Designing a nanobody against a Synechococcus transglycosylase SLT domain

The target is a transglycosylase SLT domain-containing protein from an unclassified Synechococcus, possibly a single domain of it: MLTAIRQVWPAAHHESAIRLARLESGLSPTARGCAGACLGLFQIHYSANRQLMAAMGIHTPDQLLDPVVNSTVAYRLFRESGWSPWGGQP

The starting nanobody, numbered sequentially like the target: QVQLQESGGGLVQAGGSLRLSCAASGSIGSIYYMDWDRQAPGKQRELVATIYGDGSLRYADSVKGRFTISRDNAKNTVYLQMNSLKPEDTAVYYCNAFIRDLSGLSRIYWGQGTQVTVSS

The predicted pose of the binder on its target:
Amino acid sequence: MLTAIRQVWPAAHHESAIRLARLESGLSPTARGCAGACLGLFQIHYSANRQLMAAMGIHTPDQLLDPVVNSTVAYRLFRESGWSPWGGQP
Amino acid sequence: QVQLQESGGGLVQAGGSLRLSCAASGSIGSIYYMDWDRQAPGKQRELVATIYGDGSLRYADSVKGRFTISRDNAKNTVYLQMNSLKPEDTAVYYCNAFIRDLSGLSRIYWGQGTQVTVSS
Repeated sequence: MLTAIRQVWPAAHHESAIRLARLESGLSPTARGCAGACLGLFQIHYSANRQLMAAMGIHTPDQLLDPVVNSTVAYRLFRESGWSPWGGQP
Repeated sequence: QVQLQESGGGLVQAGGSLRLSCAASGSIGSIYYMDWDRQAPGKQRELVATIYGDGSLRYADSVKGRFTISRDNAKNTVYLQMNSLKPEDTAVYYCNAFIRDLSGLSRIYWGQGTQVTVSS
């Protein structure tokens, strides 16, 4: 779990990203929240992000249960919008 | 395994052009995206341009209209054509890619960076 975050996020953001993943999913890559709509380490909402999902070739929600895929989507969202997708957390 | 090889950096006068290359080699199955990032001294790393697996493109506002990202799928190589360069474009430019290898393992790969210096 931590390797998936450290591999993807730059070192300056490791502590914050790990803290957020712990808050969102308890570091569980298989976590499902929001009545099943939020998935994985960073609780990514698949359908709310479907333009990005299609561009990346992520065609099923269950692909977000892969910790590296989830972490990479989360970092992409962070670069675009900061922590806003997670309500300003960590 | 996958490797990224960057090239094309250098010194150029303001108003000039450079073309950066990033070649991916190894056991490439599919490419989710390839990026160019940059980092100037004392600044945060900035996303410059992205080409996604479906061919769609994205640019930072600071480079729109001046930089073009493109891909040669036969060579698994991504290019960044940088025109109308400004001193503010001076930075180390990094290639990175999110790639699924032929065994189905997905990983981020990072280049070591290439220096671009734009003199006034």

All structures and outcomes here are computed predictions, not laboratory measurements.

1. Q: Binder Y32 rests against target M56 and I58, binder Y33 packs on target M56, T72 and R76 and hydrogen-bonds to R76, and binder Y52 lies on target L52, A55 and M56. How does Y32N+Y33E+Y52F compare with the start? A: It underperforms in silico, and the start remains the best design so far. No reliable pose emerges. Losing two aromatic rings around target M56 may cost hydrophobic packing, though the replacements cannot be judged separately.

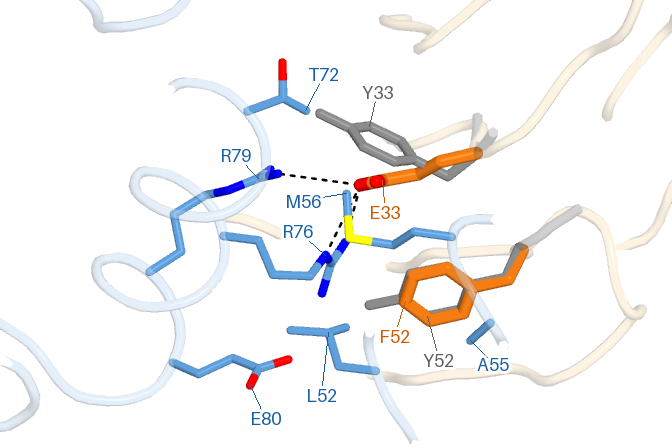
Binder Y52F and Y33E near target L52, M56 and R76, with old side chains gray, new ones orange and target residues blue. Only one of the repeated predictions is pictured each time, with dashes for its possible hydrogen bonds; the text counts only contacts that most of the models share.

2. Q: What does Y32R+G53R+S106A do, given that binder Y32 covers target M56 and I58, binder G53 makes a backbone hydrogen bond with target A55, and binder S106 grazes target V68 and V69? A: The variant underperforms by a wide margin in silico and is dropped. Its placement is uncertain, but long, charged arginines plausibly suit neither the nonpolar patch nor the close backbone approach.

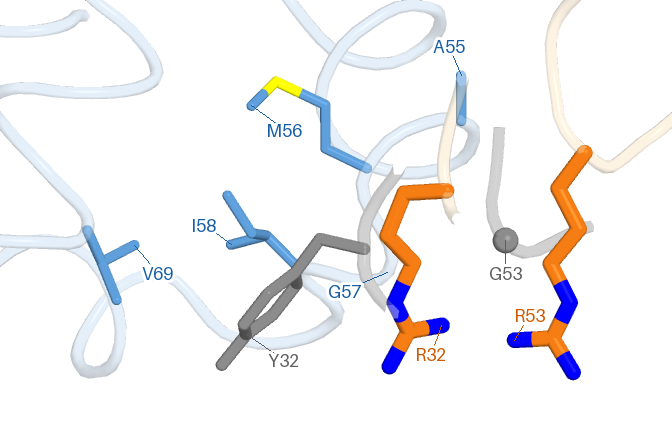
Binder Y32R and G53R beside target A55, M56 and I58.

3. Q: In the binder's CDR3, F98 packs on target M56, V69 and T72, S106 skims target V68 and V69, and I108 meets target V8 and T72. What follows from F98S+S106F+I108H? A: It underperforms heavily in silico and is discarded. With no trustworthy pose, one can only infer that polar residues at 98 and 108 cover this largely nonpolar surface poorly.

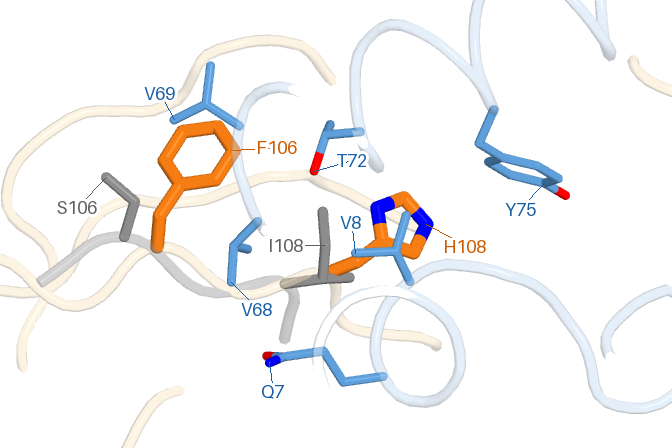
Binder S106F and I108H with target V8, V68, V69 and T72.

4. Q: Y33P+F98I+S106G alters the binder tyrosine bonded to target R76, the phenylalanine on target M56, V69 and T72, and the serine near target V68 and V69. How does it fare? A: In silico it greatly underperforms the start, which stays. The complex is not confidently modelled. Proline may distort CDR1, and glycine may loosen CDR3.

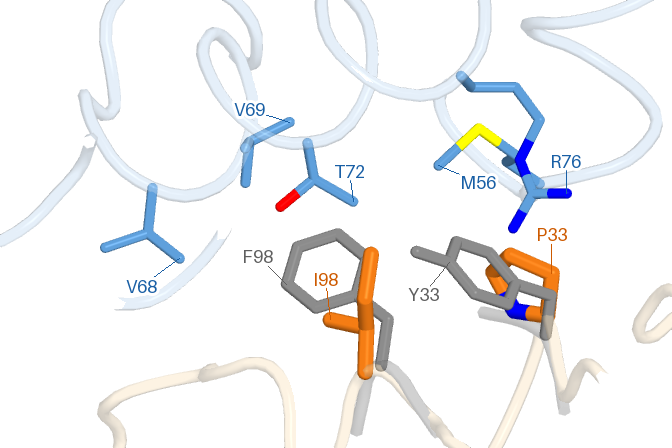
Binder F98I and Y33P, overlaid on the earlier design's pose, near target M56, T72 and R76.

5. Q: In the binder's CDR2, D54 packs on target A55 and bonds to it backbone to backbone, S56 brushes the same residue, and R58 forms a salt bridge with target E80. What about D54Y+S56R+R58Q? A: This set underperforms in silico and is not kept. No dependable pose is found. Neutral glutamine cannot make the salt bridge, which may contribute.

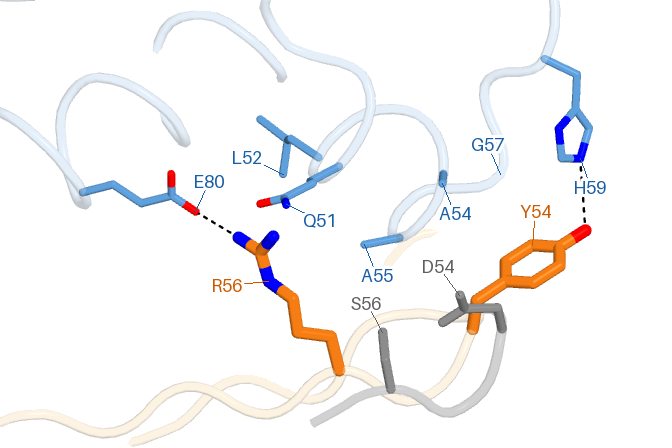
Binder D54Y and S56R around target A54, A55 and G57.

6. Q: Binder F98 sits on target M56, V69 and T72, while binder S106 only just reaches target V68 and V69. What is the effect of F98L+S106I? A: It ties with the start in silico, so neither replacement is adopted. Binder L98 retains only target T72, while binder I106 packs on target V68 and V69. Binder I108 leaves target T72 and gains a backbone hydrogen bond to target Q7. Gains and losses may cancel.

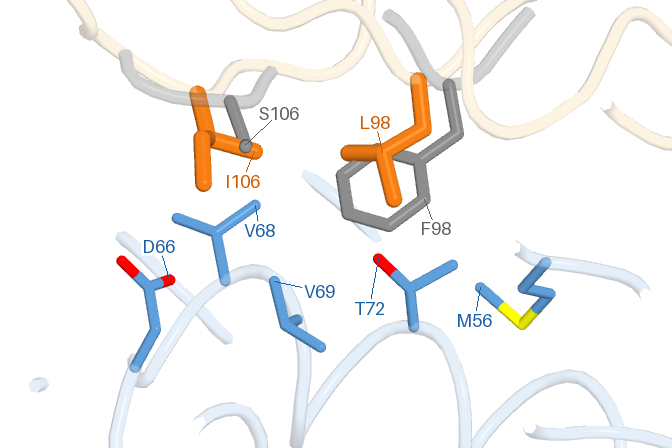
Binder F98L and S106I facing target V68, V69 and T72.

7. Q: Binder G53 bonds to the backbone of target A55, binder F98 touches target M56, V69 and T72, and binder I108 touches target V8 and T72. Where does G53A+F98L+I108L land? A: It outperforms the start by a large margin in silico and becomes the best design so far. Binder A53 keeps the backbone bond and adds packing on target M56. Binder L98 rests on target T72, and binder L108 on target Q7 and V8. Elsewhere, binder Y32 reaches target V69 and binder Y52 hydrogen-bonds to target R76, while binder D37 loses its salt bridge with target R79. The added methyl may improve the fit against M56, but its effect is not isolated.

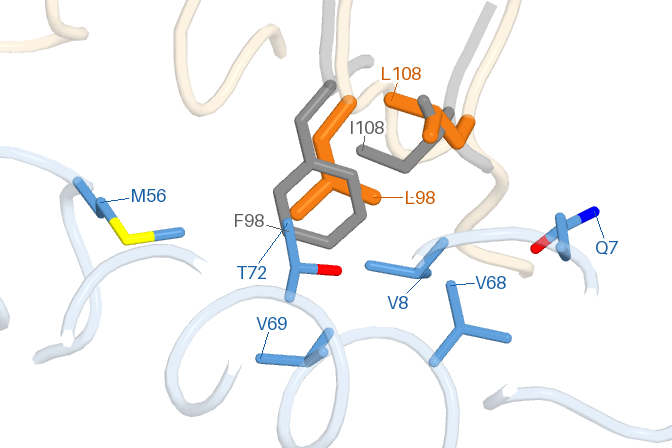
Binder F98L and I108L among target Q7, V8, M56 and T72.

8. Q: Binder R100 lightly touches target Q63, and binder L108 packs on target Q7 and V8. What happens with R100S+L108Q? A: The pair sharply underperforms the best design so far in silico and is set aside. Binder S100 has no lasting contact. Binder Q108 packs on target Q7 and makes a backbone hydrogen bond to it, but loses target V8. That valine probably favors a hydrophobic partner, although the lost arginine may matter too.

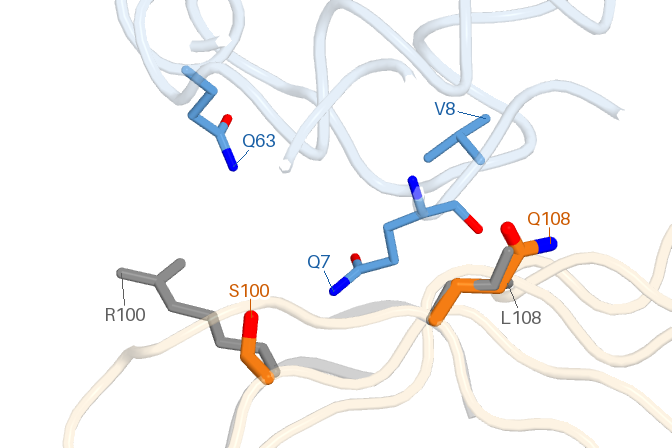
Binder L108Q and R100S with target Q7, V8 and Q63.

9. Q: Binder G29 has no regular target contact, binder R100 grazes target Q63, and binder L108 lies on target Q7 and V8. How does G29F+R100K+L108I compare? A: The result is level in silico, and the round 7 design stays. Binder F29 remains off the target and binder K100 still grazes target Q63. Binder I108 covers target Q7 and V8, with a backbone hydrogen bond to Q7. Either leucine or isoleucine seems to serve here.

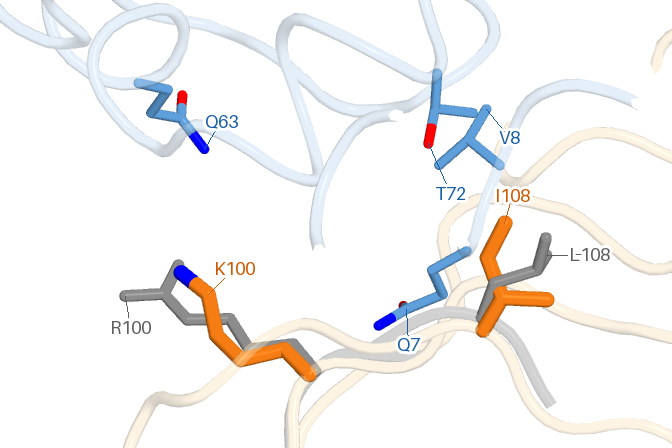
Binder L108I and R100K near target Q7, V8 and Q63.

10. Q: What comes of D54F+R58K, when binder D54 packs on target A55 and bonds to its backbone, and binder R58 pairs with target E80? A: It underperforms markedly in silico and is not retained. Binder F54 keeps the backbone bond but packs on target G57 and H59 instead, and binder K58 preserves the salt bridge. These contacts do not readily explain so large a drop.

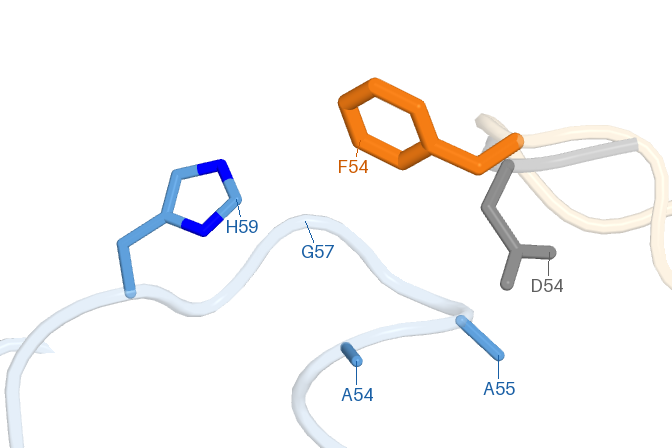
Binder D54F beside target A55, G57 and H59.

11. Q: Binder L105 makes no persistent target contact, and binder S106 skims target D66, V68 and V69. What does L105I+S106N bring? A: It outperforms the round 7 design in silico, and both replacements carry forward. Binder I105 stays clear of the target, whereas binder N106 hydrogen-bonds to target D66 and packs on D66 and V69. An amide reaching the carboxylate is the likely benefit, though an indirect effect of I105 is possible.

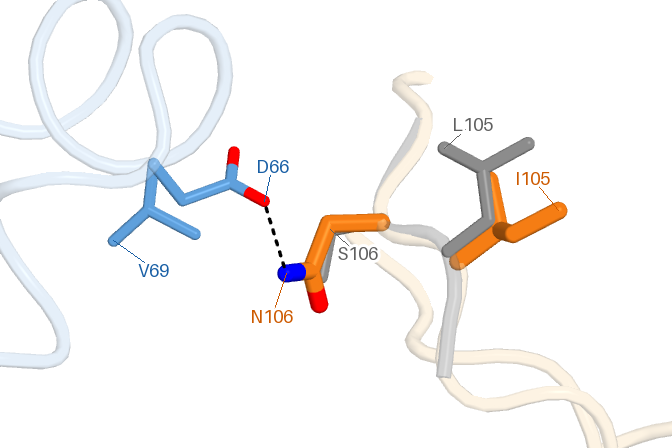
Binder S106N and L105I with target D66 and V69.

12. Q: Binder G29 is off the interface, while binder Y33 packs on target M56 and R76 and hydrogen-bonds to R76. How does G29F+Y33M do? A: In silico it matches the best design so far without displacing it. Binder F29 finds no steady partner, and binder M33 packs on target T72 and R76. Neither it nor binder Y52 now hydrogen-bonds to target R76, suggesting that those bonds are dispensable.

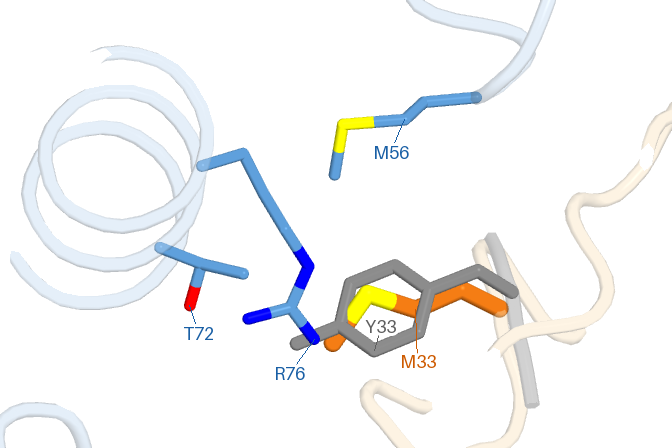
Binder Y33M next to target M56, T72 and R76.

13. Q: Binder Y32 covers target M56, I58 and V69, binder D35 forms salt bridges with target R76 and R79, and binder L108 packs on target V8 with a backbone bond to target Q7. What is the result of Y32W+D35Q+L108S? A: It underperforms severely in silico, leaving the round 11 design in place. The pose is unreliable. Lost charge pairing, less cover for target V8 and a bulkier ring at binder position 32 could each contribute.

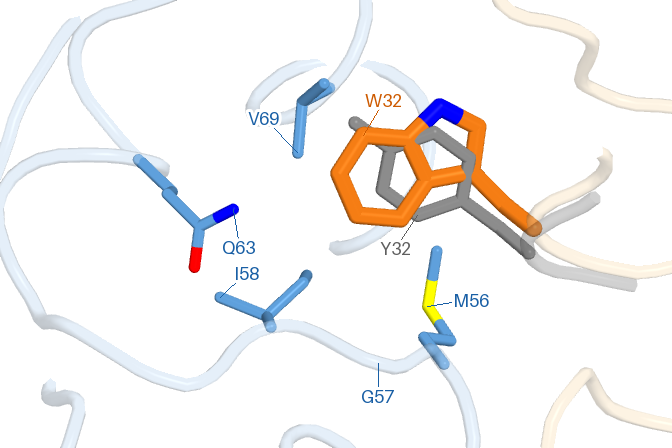
Binder Y32W near target M56, I58 and V69.

14. Q: Binder Y33 lies on target M56 and R76, hydrogen-bonding to R76, while binder D101 and L102 have no stable target contacts. How does Y33M+D101L+L102E fare? A: It outperforms the round 11 design in silico and takes over as the best design so far. Binder M33 packs on target T72 and R76, while binder L101 and E102 remain off the target. Binder framework residues R45 and W110 gain hydrogen bonds to the backbones of target W9 and Q7, respectively, and binder L98 reaches target V68. Binder Y32 loses target V69, binder L47 loses target R79, and binder Y52 loses its bond to target R76. Since Y33M was part of a tie in round 12, the CDR3 replacements may help indirectly, perhaps by adjusting the loop.

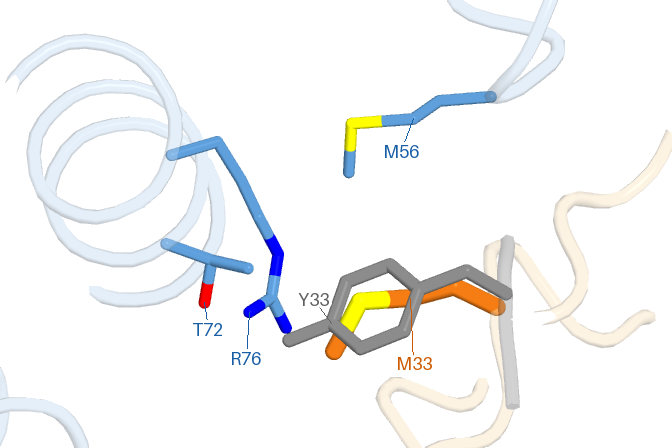
Binder Y33M against target M56, T72 and R76.

15. Q: Binder Y32 rests on target M56 and I58, binder T50 brushes target R76, and binder N106 hydrogen-bonds to target D66 and packs on D66 and V69. What does Y32T+T50Q+N106K do? A: A steep fall results: it underperforms in silico and is dropped. No convincing pose forms. Lysine could in principle pair with target D66, but threonine probably covers the nonpolar patch less well than tyrosine.

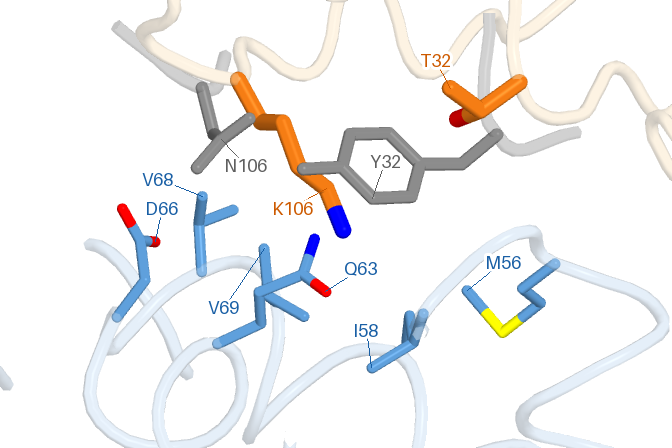
Binder N106K and Y32T, overlaid on the earlier design's pose, near target M56, I58 and D66.

16. Q: Binder Y32 packs on target M56 and I58, binder Y52 on target L52, A55 and M56, and binder D54 on target A55, with a backbone bond as well. How about Y32S+Y52R+D54Q? A: The variant underperforms greatly in silico and is not adopted. Its position on the target is uncertain. Removing both rings likely strips much of the packing around target M56.

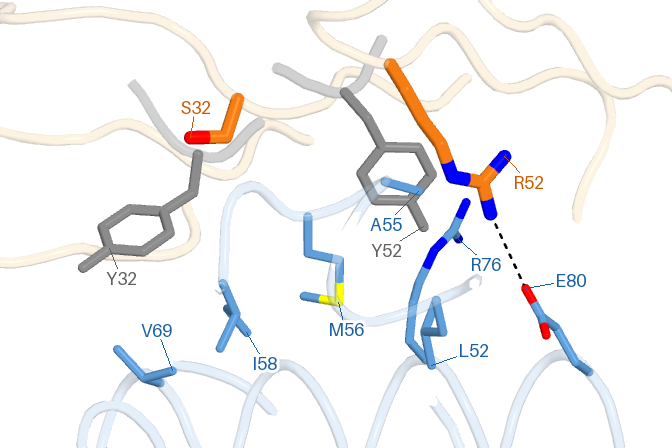
Binder Y52R and Y32S around target L52, A55, M56 and I58.

The best design overall comes from round 14. It carries Y33M+G53A+F98L+D101L+L102E+L105I+S106N+I108L, far outperforms the start in silico, and has a confidently predicted interface.

Final sequence: QVQLQESGGGLVQAGGSLRLSCAASGSIGSIYMMDWDRQAPGKQRELVATIYADGSLRYADSVKGRFTISRDNAKNTVYLQMNSLKPEDTAVYYCNALIRLESGINRLYWGQGTQVTVSS

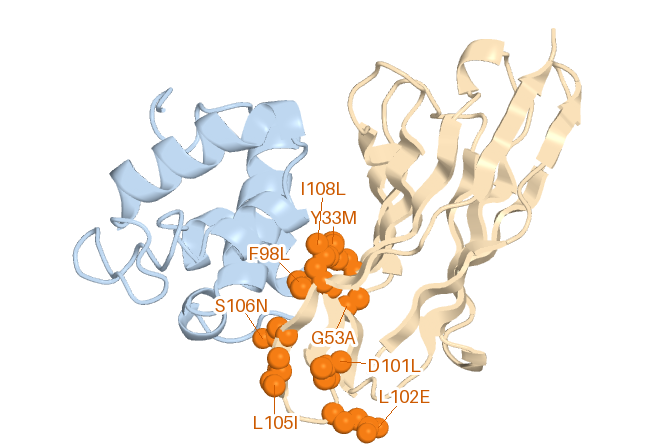
The whole final complex, with the target pale blue, the binder pale orange and side chains that differ from the start as orange spheres.

The predictions favor hydrophobic cover for target L52, A55, M56 and I58, supplied by binder Y32, Y52 and a small A53, with binder positions 53 and 54 bonding to the backbone of target A55. They also favor leucine at binder 98 against target V68, V69 and T72, leucine or isoleucine at binder 108 against target V8, and methionine or tyrosine at binder 33 against target R76. Around this core, the preferred design pairs binder D35 with target R76, binder R58 with target E80, and binder N106 with target D66, while binder R45 and W110 bond to the target backbone at Q7 to W9.

The predictions disfavor sets that replace binder Y32, put polar residues at 98 or 108, put an aromatic ring at 54, or neutralize D35 or R58. Because replacements always come in groups, these warnings apply more firmly to the combinations than to any single position.